# Fitting a minibinder to a DUF2628 protein

The target is a DUF2628 domain-containing protein from Paraburkholderia. Its binding site is mostly helical, with a broad stretch of aromatic and aliphatic side chains and a few basic residues.

Target sequence: MDAITTSEDRYRAVMNSPETRPKWRERFAFFEANGPLTSPKAREAFKALPRGKQRLINMSWLGFFFGPFYFLSLGMWRRAVTLWGIMLASIVIEMLFEATTGIDIPSYVDWGINGGLGVLYAMSVNYSYYLKEIKGDNGWHPFKGLRWR

The starting design is a helical minibinder of 74 residues: SAEEMLEVAAAFPAFLFESSLKEAIKFVKGAAEVNDTDDPEEAREVMNELYDDYPEMKDELTRFFKFMKELDNQ

Co-folded model of the target and the binder:
């Protein structure tokens, strides 16, 4: 019973499923073999890849454009809530700064913040989904692939 | 271009936050399916369904898919 629910059994089931899209199959295979991109092993394997494969593994443009909604669409609602909370916090901090100082924050700062958050979403979603589908970790922490542990 | 990418990136959050959660998920799943489908004819069918469901977002989706195709060609 326990062997059927192990990470290795989940990996085999997902990789053998015809429902698994080719791009996700490549991402899962990379992370299963090498771990997160923050690990030395994964970084060495990553550097050996062609540029197209590097972009496929490292980020998701769907994550960039759709942000926490993309996390939600993949079934990562807890991570999506965390990311919306961070977005809301940035808005509240901006509002409090303007209210307490009387200084209006320029619109290019808003674009910089939103662009930075977009990159954060784009770089976080791939490993997060691997953790959800393969490791059974559908938790609140969206940045596990961005940390060195 | 960077300016065009930012305009497209700005349009989606406004639409998604104005939509119900159910509609937002449906929209994002549709866009992801178009992007993730390898067979061009199948992808076109999914794209046409998405355009029919969200005609108000047609211009934004068109720019998005054009941008995504350009990225895939790099």
């Amino acid at each position: 019973m326990d062997a059927i629910t192990t990470s290795e059994d989940r990996y085999r089931a997902v990789m053998n499923s015809p429902e698994t899209r080719p791009k996700w199959r490549e991402r899962f295979a990379f992370f299963e073999a090498n771990g997160p991109l923050t690990s030395p092993k994964a970084r060495e394997a990553f550097k050996a890849l062609p540029r197209g494969k590097q972009r496929l593994i490292n980020m998701s443009w769907l994550g960039f454009f759709f942000g926490p909604f993309y996390f939600l669409s993949l079934g990562m609602w807890r991570r999506a809530v965390t990311l919306w909370g961070i977005m809301l916090a940035s808005i509240v901090i901006e509002m409090l700064f303007e209210a307490t100082t009387g200084i209006d924050i320029p619109s290019y700062v808003d674009w910089g913040i939103n662009g930075g958050l977009g990159v954060l979403y784009a770089m976080s979603v791939n490993y997060s989904y691997y953790l959800k589908e393969i490791k059974g970790d559908n938790g609140w922490h969206p940045f596990k692939g961005l940390r060195w542990r | 271009s960077a300016e065009e990418m930012l305009e497209v990136a700005a349009a989606f959050p406004a639409f998604l936050f104005e939509s119900s959660l159910k509609e937002a998920i449906k929209f994002v799943k549709g866009a992801a399916e178009v992007n993730d489908t390898d067979d061009p004819e199948e992808a076109r069918e999914v794209m046409n369904e998405l355009y029919d469901d969200y005609p108000e977002m047609k211009d934004e989706l068109t720019r998005f898919f054009k941008f995504m195709k350009e990225l895939d060609n790099q």

Binder helices 1, 2 and 4 meet the target's W61, F65, F66 and F69. Helix 1 also reaches target W111, and binder E33 forms a salt bridge with target R21.

All structures and outcomes here come from computation, not from an assay. Each candidate is made from the working design, the best so far, and replaces it only if predicted to bind better.

## Helices 1 and 2 at target F66 and F69

The first candidate carries F27L, in helix 2, where the phenylalanine rests against target F66. Predicted affinity falls sharply. The binder can no longer be placed reliably on the target, which suggests that hydrophobicity alone cannot replace the broad, flat ring.

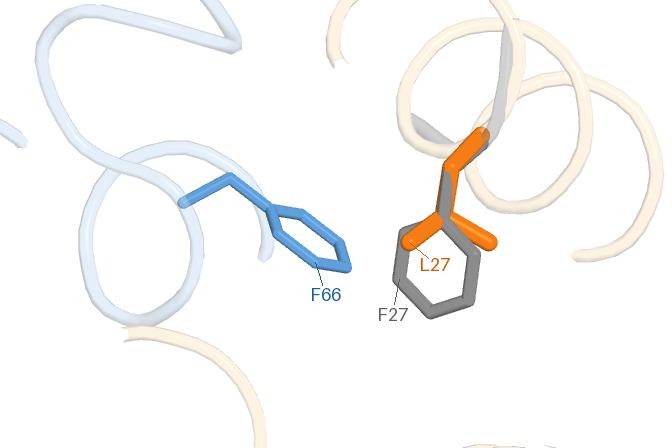
Binder mutation F27L beside target F66, with the old side chain in gray, the new one in orange and the target in blue. In every panel, a dashed line is a polar contact in that particular model; the discussion ignores those that don't recur across predictions.

Next, L16V shortens a helix 1 residue that touches target F69. The change is predicted to hurt binding badly, and no dependable arrangement of the complex emerges. Valine branches right beside the backbone, which may strain the helix or fit poorly here.

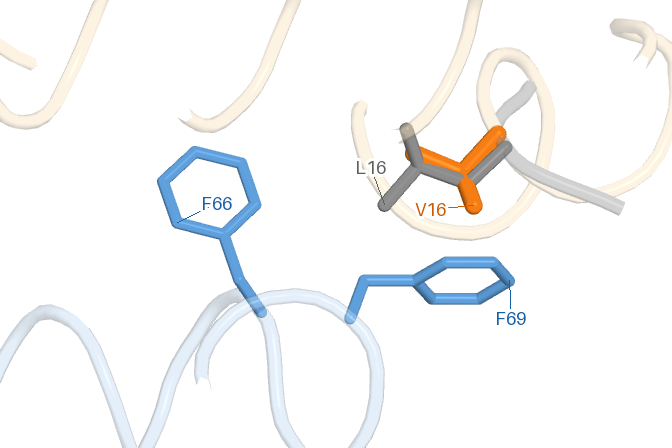
Binder mutation L16V with target F66 and F69.

A24V and K29Y come together in helix 2, where A24 meets target F69 and K29 meets target S73. Versus the working design, the pair is expected to bind far worse. The binder's placement becomes uncertain. Crowding by valine and loss of the lysine's charge are both plausible causes, but neither mutation can be singled out.

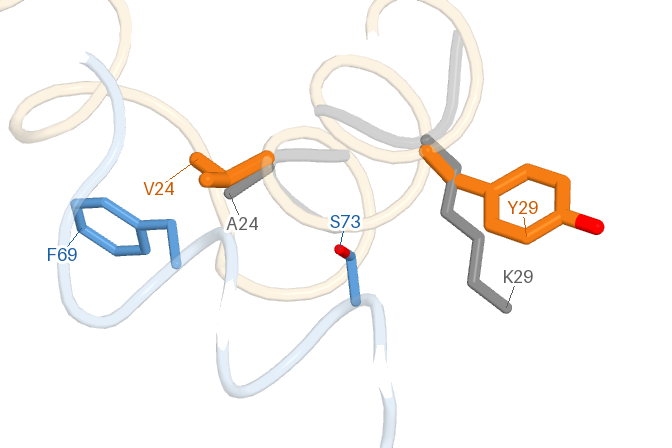
Binder mutations A24V and K29Y with target F69 and S73.

L16A trims the leucine that lies against target F69 to a methyl group. Computed affinity worsens. Alanine still touches F69, but the surrounding packing shifts: binder F12 and L21 gain contact with that ring while binder F17 loses it. Since the smaller alanine does less harm than valine, lost volume alone seems unlikely to explain both results. The starting sequence remains the working design.

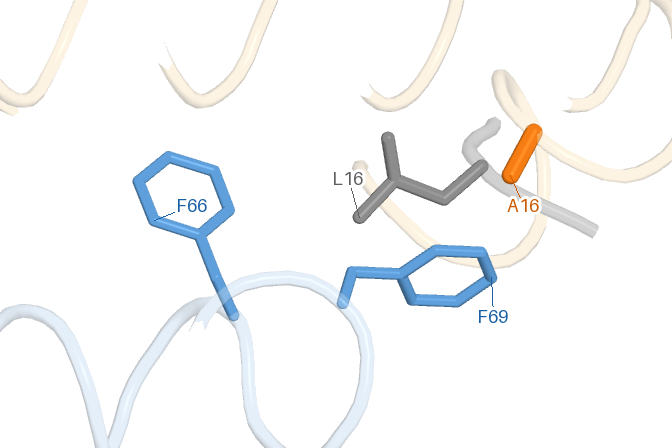
Binder mutation L16A with target F66 and F69.

## The surface around target F65 and F66

In helix 4, F67L replaces a ring that contacts target W61 and F65. The change helps predicted binding and is carried forward. Leucine keeps only the contact with F65, which binder M68 and L71 now also reach, although some contacts elsewhere lapse. A smaller side chain may let helix 4 settle more closely around that ring.

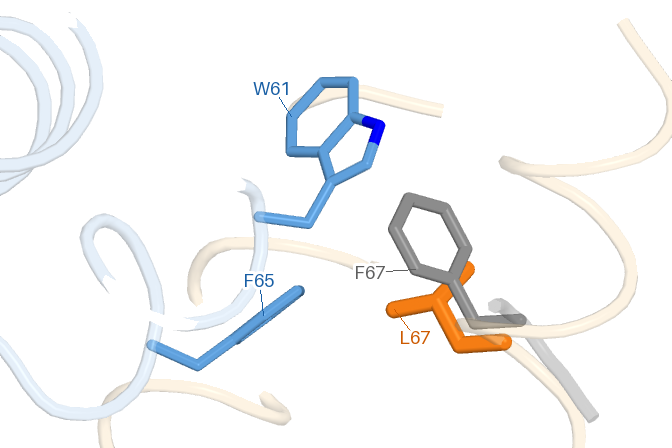
Binder mutation F67L with target W61 and F65.

F27D puts an aspartate in place of the helix 2 ring that leans on target F66. Versus the working design, it is modelled to bind far worse, with no trustworthy bound structure. Burying a charge against a phenyl ring is costly, but leucine also fares badly here, so the likely common cause is loss of the aromatic side chain.

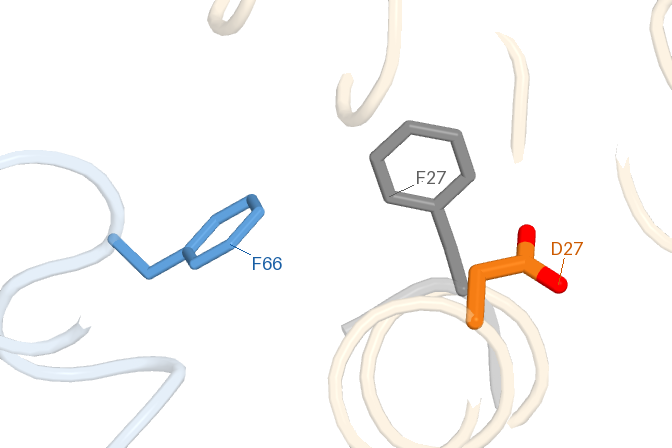
Binder mutation F27D with target F66.

The next candidate combines F12I and F64L. Binder F12 touches target F66, and binder F64, in helix 4, touches target F65 and F66. Predicted affinity is about maintained, so the pair is not adopted. Both new side chains keep their predecessors' partners, suggesting that aliphatic groups can stand in for these rings, at least in combination.

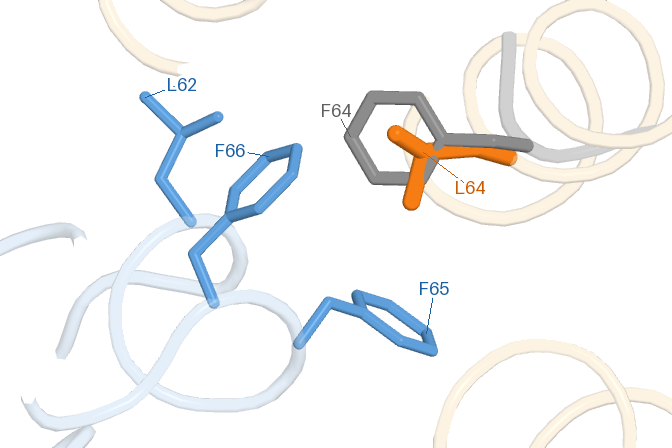
Binder mutation F64L with target L62, F65 and F66.

L6M and A31L alter a helix 1 contact with target W111 and a helix 2 contact with target F66, respectively. Together they are predicted to hurt binding severely. Both contacts persist, but binder F27 loses target F66 and binder A32 loses target L62. The larger L31 may push F27 away from its partner, though the effect of L6M cannot be separated out.

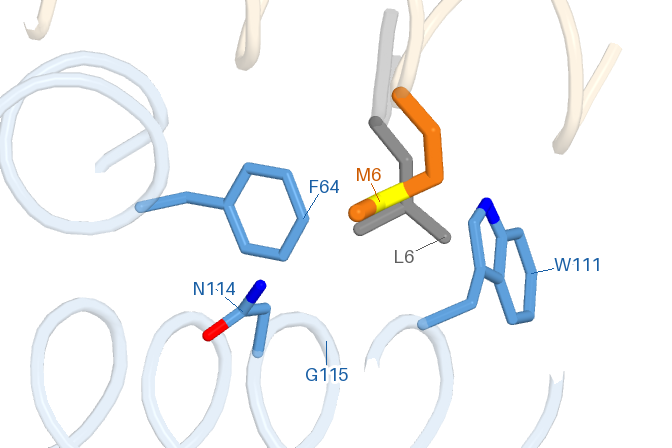
Binder mutation L6M with target F64, W111, N114 and G115.

V28I enlarges a helix 2 residue nestled among target F66, F69, Y70 and S73. Versus the working design, it is expected to bind about equally well, and it is set aside. Isoleucine touches the same residues, while binder F17 and A32 lose contact with target W84 and L62, respectively. There appears to be room for the extra carbon but no net reward.

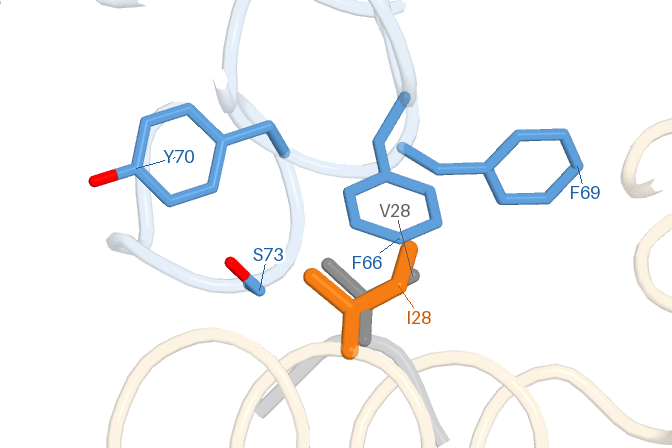
Binder mutation V28I with target F66, F69, Y70 and S73.

F64M exchanges the binder ring lying against target F65 and F66 for a flexible, unbranched chain. Computed affinity improves, and the mutation joins F67L in the working design. Methionine keeps both partners. Elsewhere some packing is lost, but backbone hydrogen bonds now link binder N35 with target K23 and binder D72 with target R55. Methionine may mould itself to the rings and so allow small adjustments across the interface.

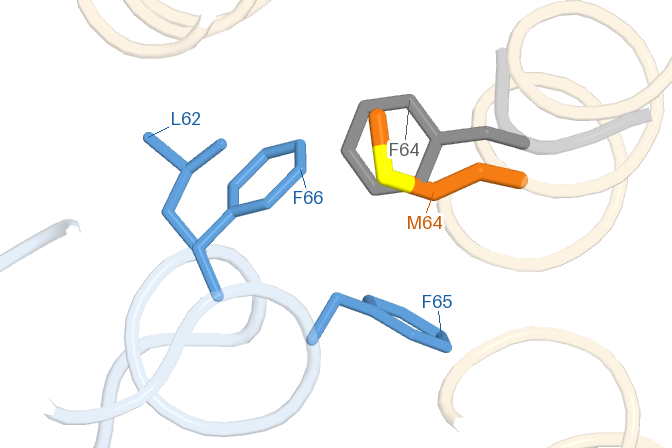
Binder mutation F64M with target L62, F65 and F66.

## Helices 1 and 4, from target W111 to W61

E3K and P13H both lie in helix 1. E3 only grazes target W111, and P13 has no consistent partner on the target. The double change helps predicted binding, and both mutations are kept. K3 now lies against W111, H13 contacts target F66 and F69, and binder M5 and F12 pick up target F65.

Lysine's long chain and positive charge suit a tryptophan ring. Histidine offers a ring of its own and restores the backbone amide hydrogen that proline lacks, which may steady the helix. Either mutation, or both, could account for the gain.

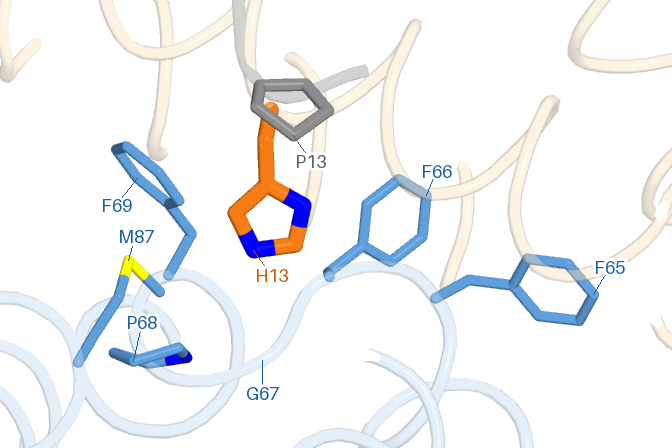
Binder mutation P13H with target F65, F66, G67, P68, F69 and M87.

M64I replaces the binder methionine that touches target F65 and F66. Versus the working design, it is predicted to bind worse, so methionine stays. Isoleucine reaches the same rings, but binder V8 and F12 lose target F65. A stiffer side chain, branched near the backbone, may disturb how helices 1 and 4 share that ring.

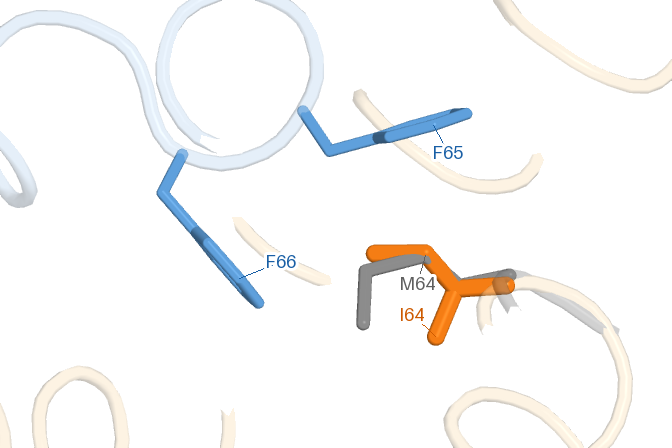
Binder mutation M64I with target F65 and F66.

M5R changes a helix 1 methionine that sits among the target's W61, F64 and F65. Modelled affinity drops steeply, and the mutation is discarded. The complex is too uncertain for new contacts to be read. Arginine can pair with exposed rings, but this cluster probably leaves its charge too little access to water.

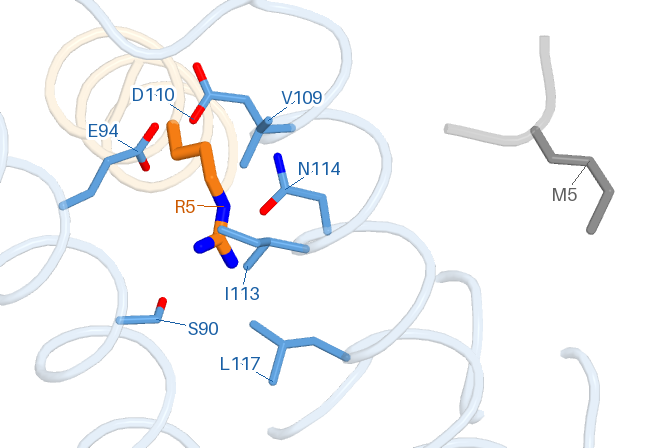
Binder mutation M5R, overlaid on the earlier design's pose, with target residues including E94, D110, I113 and N114.

L71A shortens a leucine near the end of helix 4 that contacts target W61. The change is roughly neutral for predicted binding and is not retained. Alanine still touches W61, and contacts elsewhere are both gained and lost, so the full leucine side chain seems dispensable.

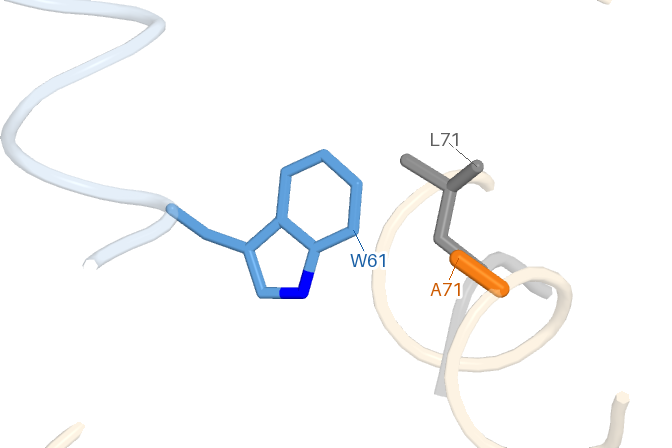
Binder mutation L71A with target W61.

L16A returns in the current background, where the leucine still touches target F69. Versus the working design, it is expected to bind about equally well, and leucine stays. Alanine keeps the contact, and this time the surrounding contacts do not shift. Binder H13, now also against F69, may provide support, although other mutations have accumulated too. The cost of a mutation can depend on the sequence around it.

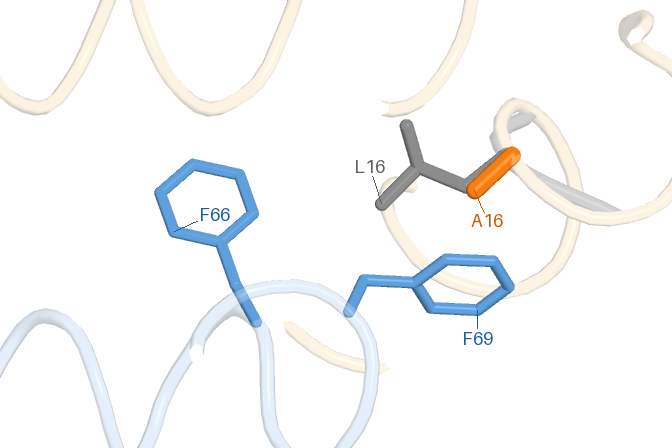
Binder mutation L16A beside target F66 and F69.

A9L adds bulk where helix 1 meets target F65. Predicted affinity is essentially unchanged, and alanine is retained. Leucine keeps F65 and also reaches target F64, but binder K3, M5 and L6 lose target W111, F65 and G115, respectively. The local gain may be offset by these losses along the helix.

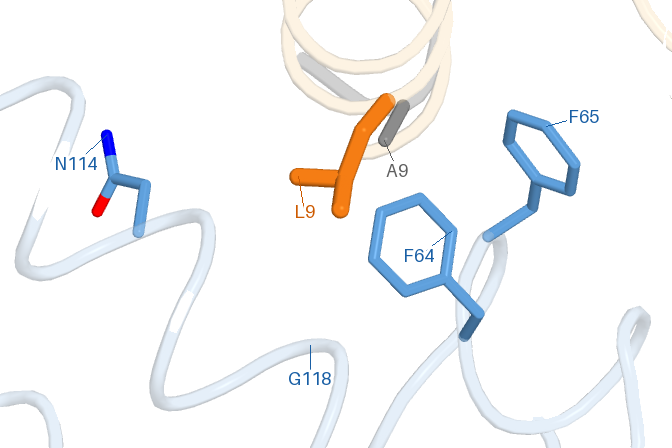
Binder mutation A9L with target F64, F65, N114 and G118.

## The whole interface

The best design overall carries E3K, P13H, F64M and F67L. It is predicted to bind far better than the start, and its interface is modelled with confidence.

Final sequence: SAKEMLEVAAAFHAFLFESSLKEAIKFVKGAAEVNDTDDPEEAREVMNELYDDYPEMKDELTRMFKLMKELDNQ

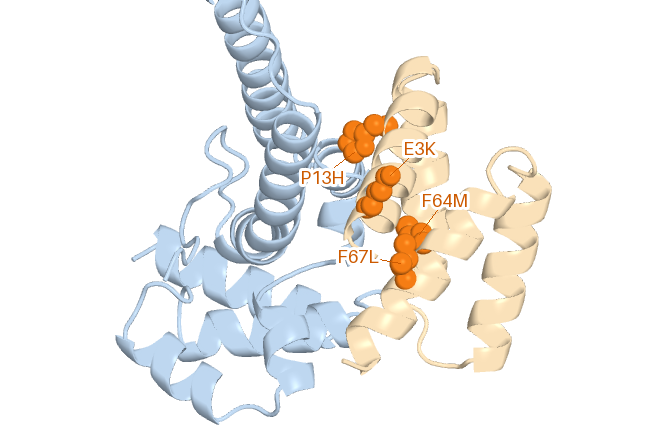
The final complex, with the target in pale blue, the binder in pale orange and the side chains changed by E3K, P13H, F64M and F67L as orange spheres.

The predictions favor a binder that wraps the target's W61, F65, F66 and F69 in closely fitted, mostly nonpolar side chains. On helix 1, that means methionine at position 5, with K3 and H13 as a pair. Leucine is the safest choice at 16, where alanine is tolerated only in the later background. On helix 2, the predictions favor an aromatic ring at 27 and valine or isoleucine at 28. On helix 4, they favor flexible methionine at 64 and leucine over phenylalanine at 67, while 71 can be small. Polar contacts with target R21, K23 and R55 accompany this packing, though no candidate tests them directly.

The predictions argue against arginine at binder position 5, leucine or aspartate at 27, and branching next to the backbone at 16 or 64. Keeping 24 and 31 small is prudent, although that evidence comes only from paired mutations. Extra bulk at 9 or 28 brings no predicted gain, so this target appears to reward shape and fit more than added hydrophobic mass.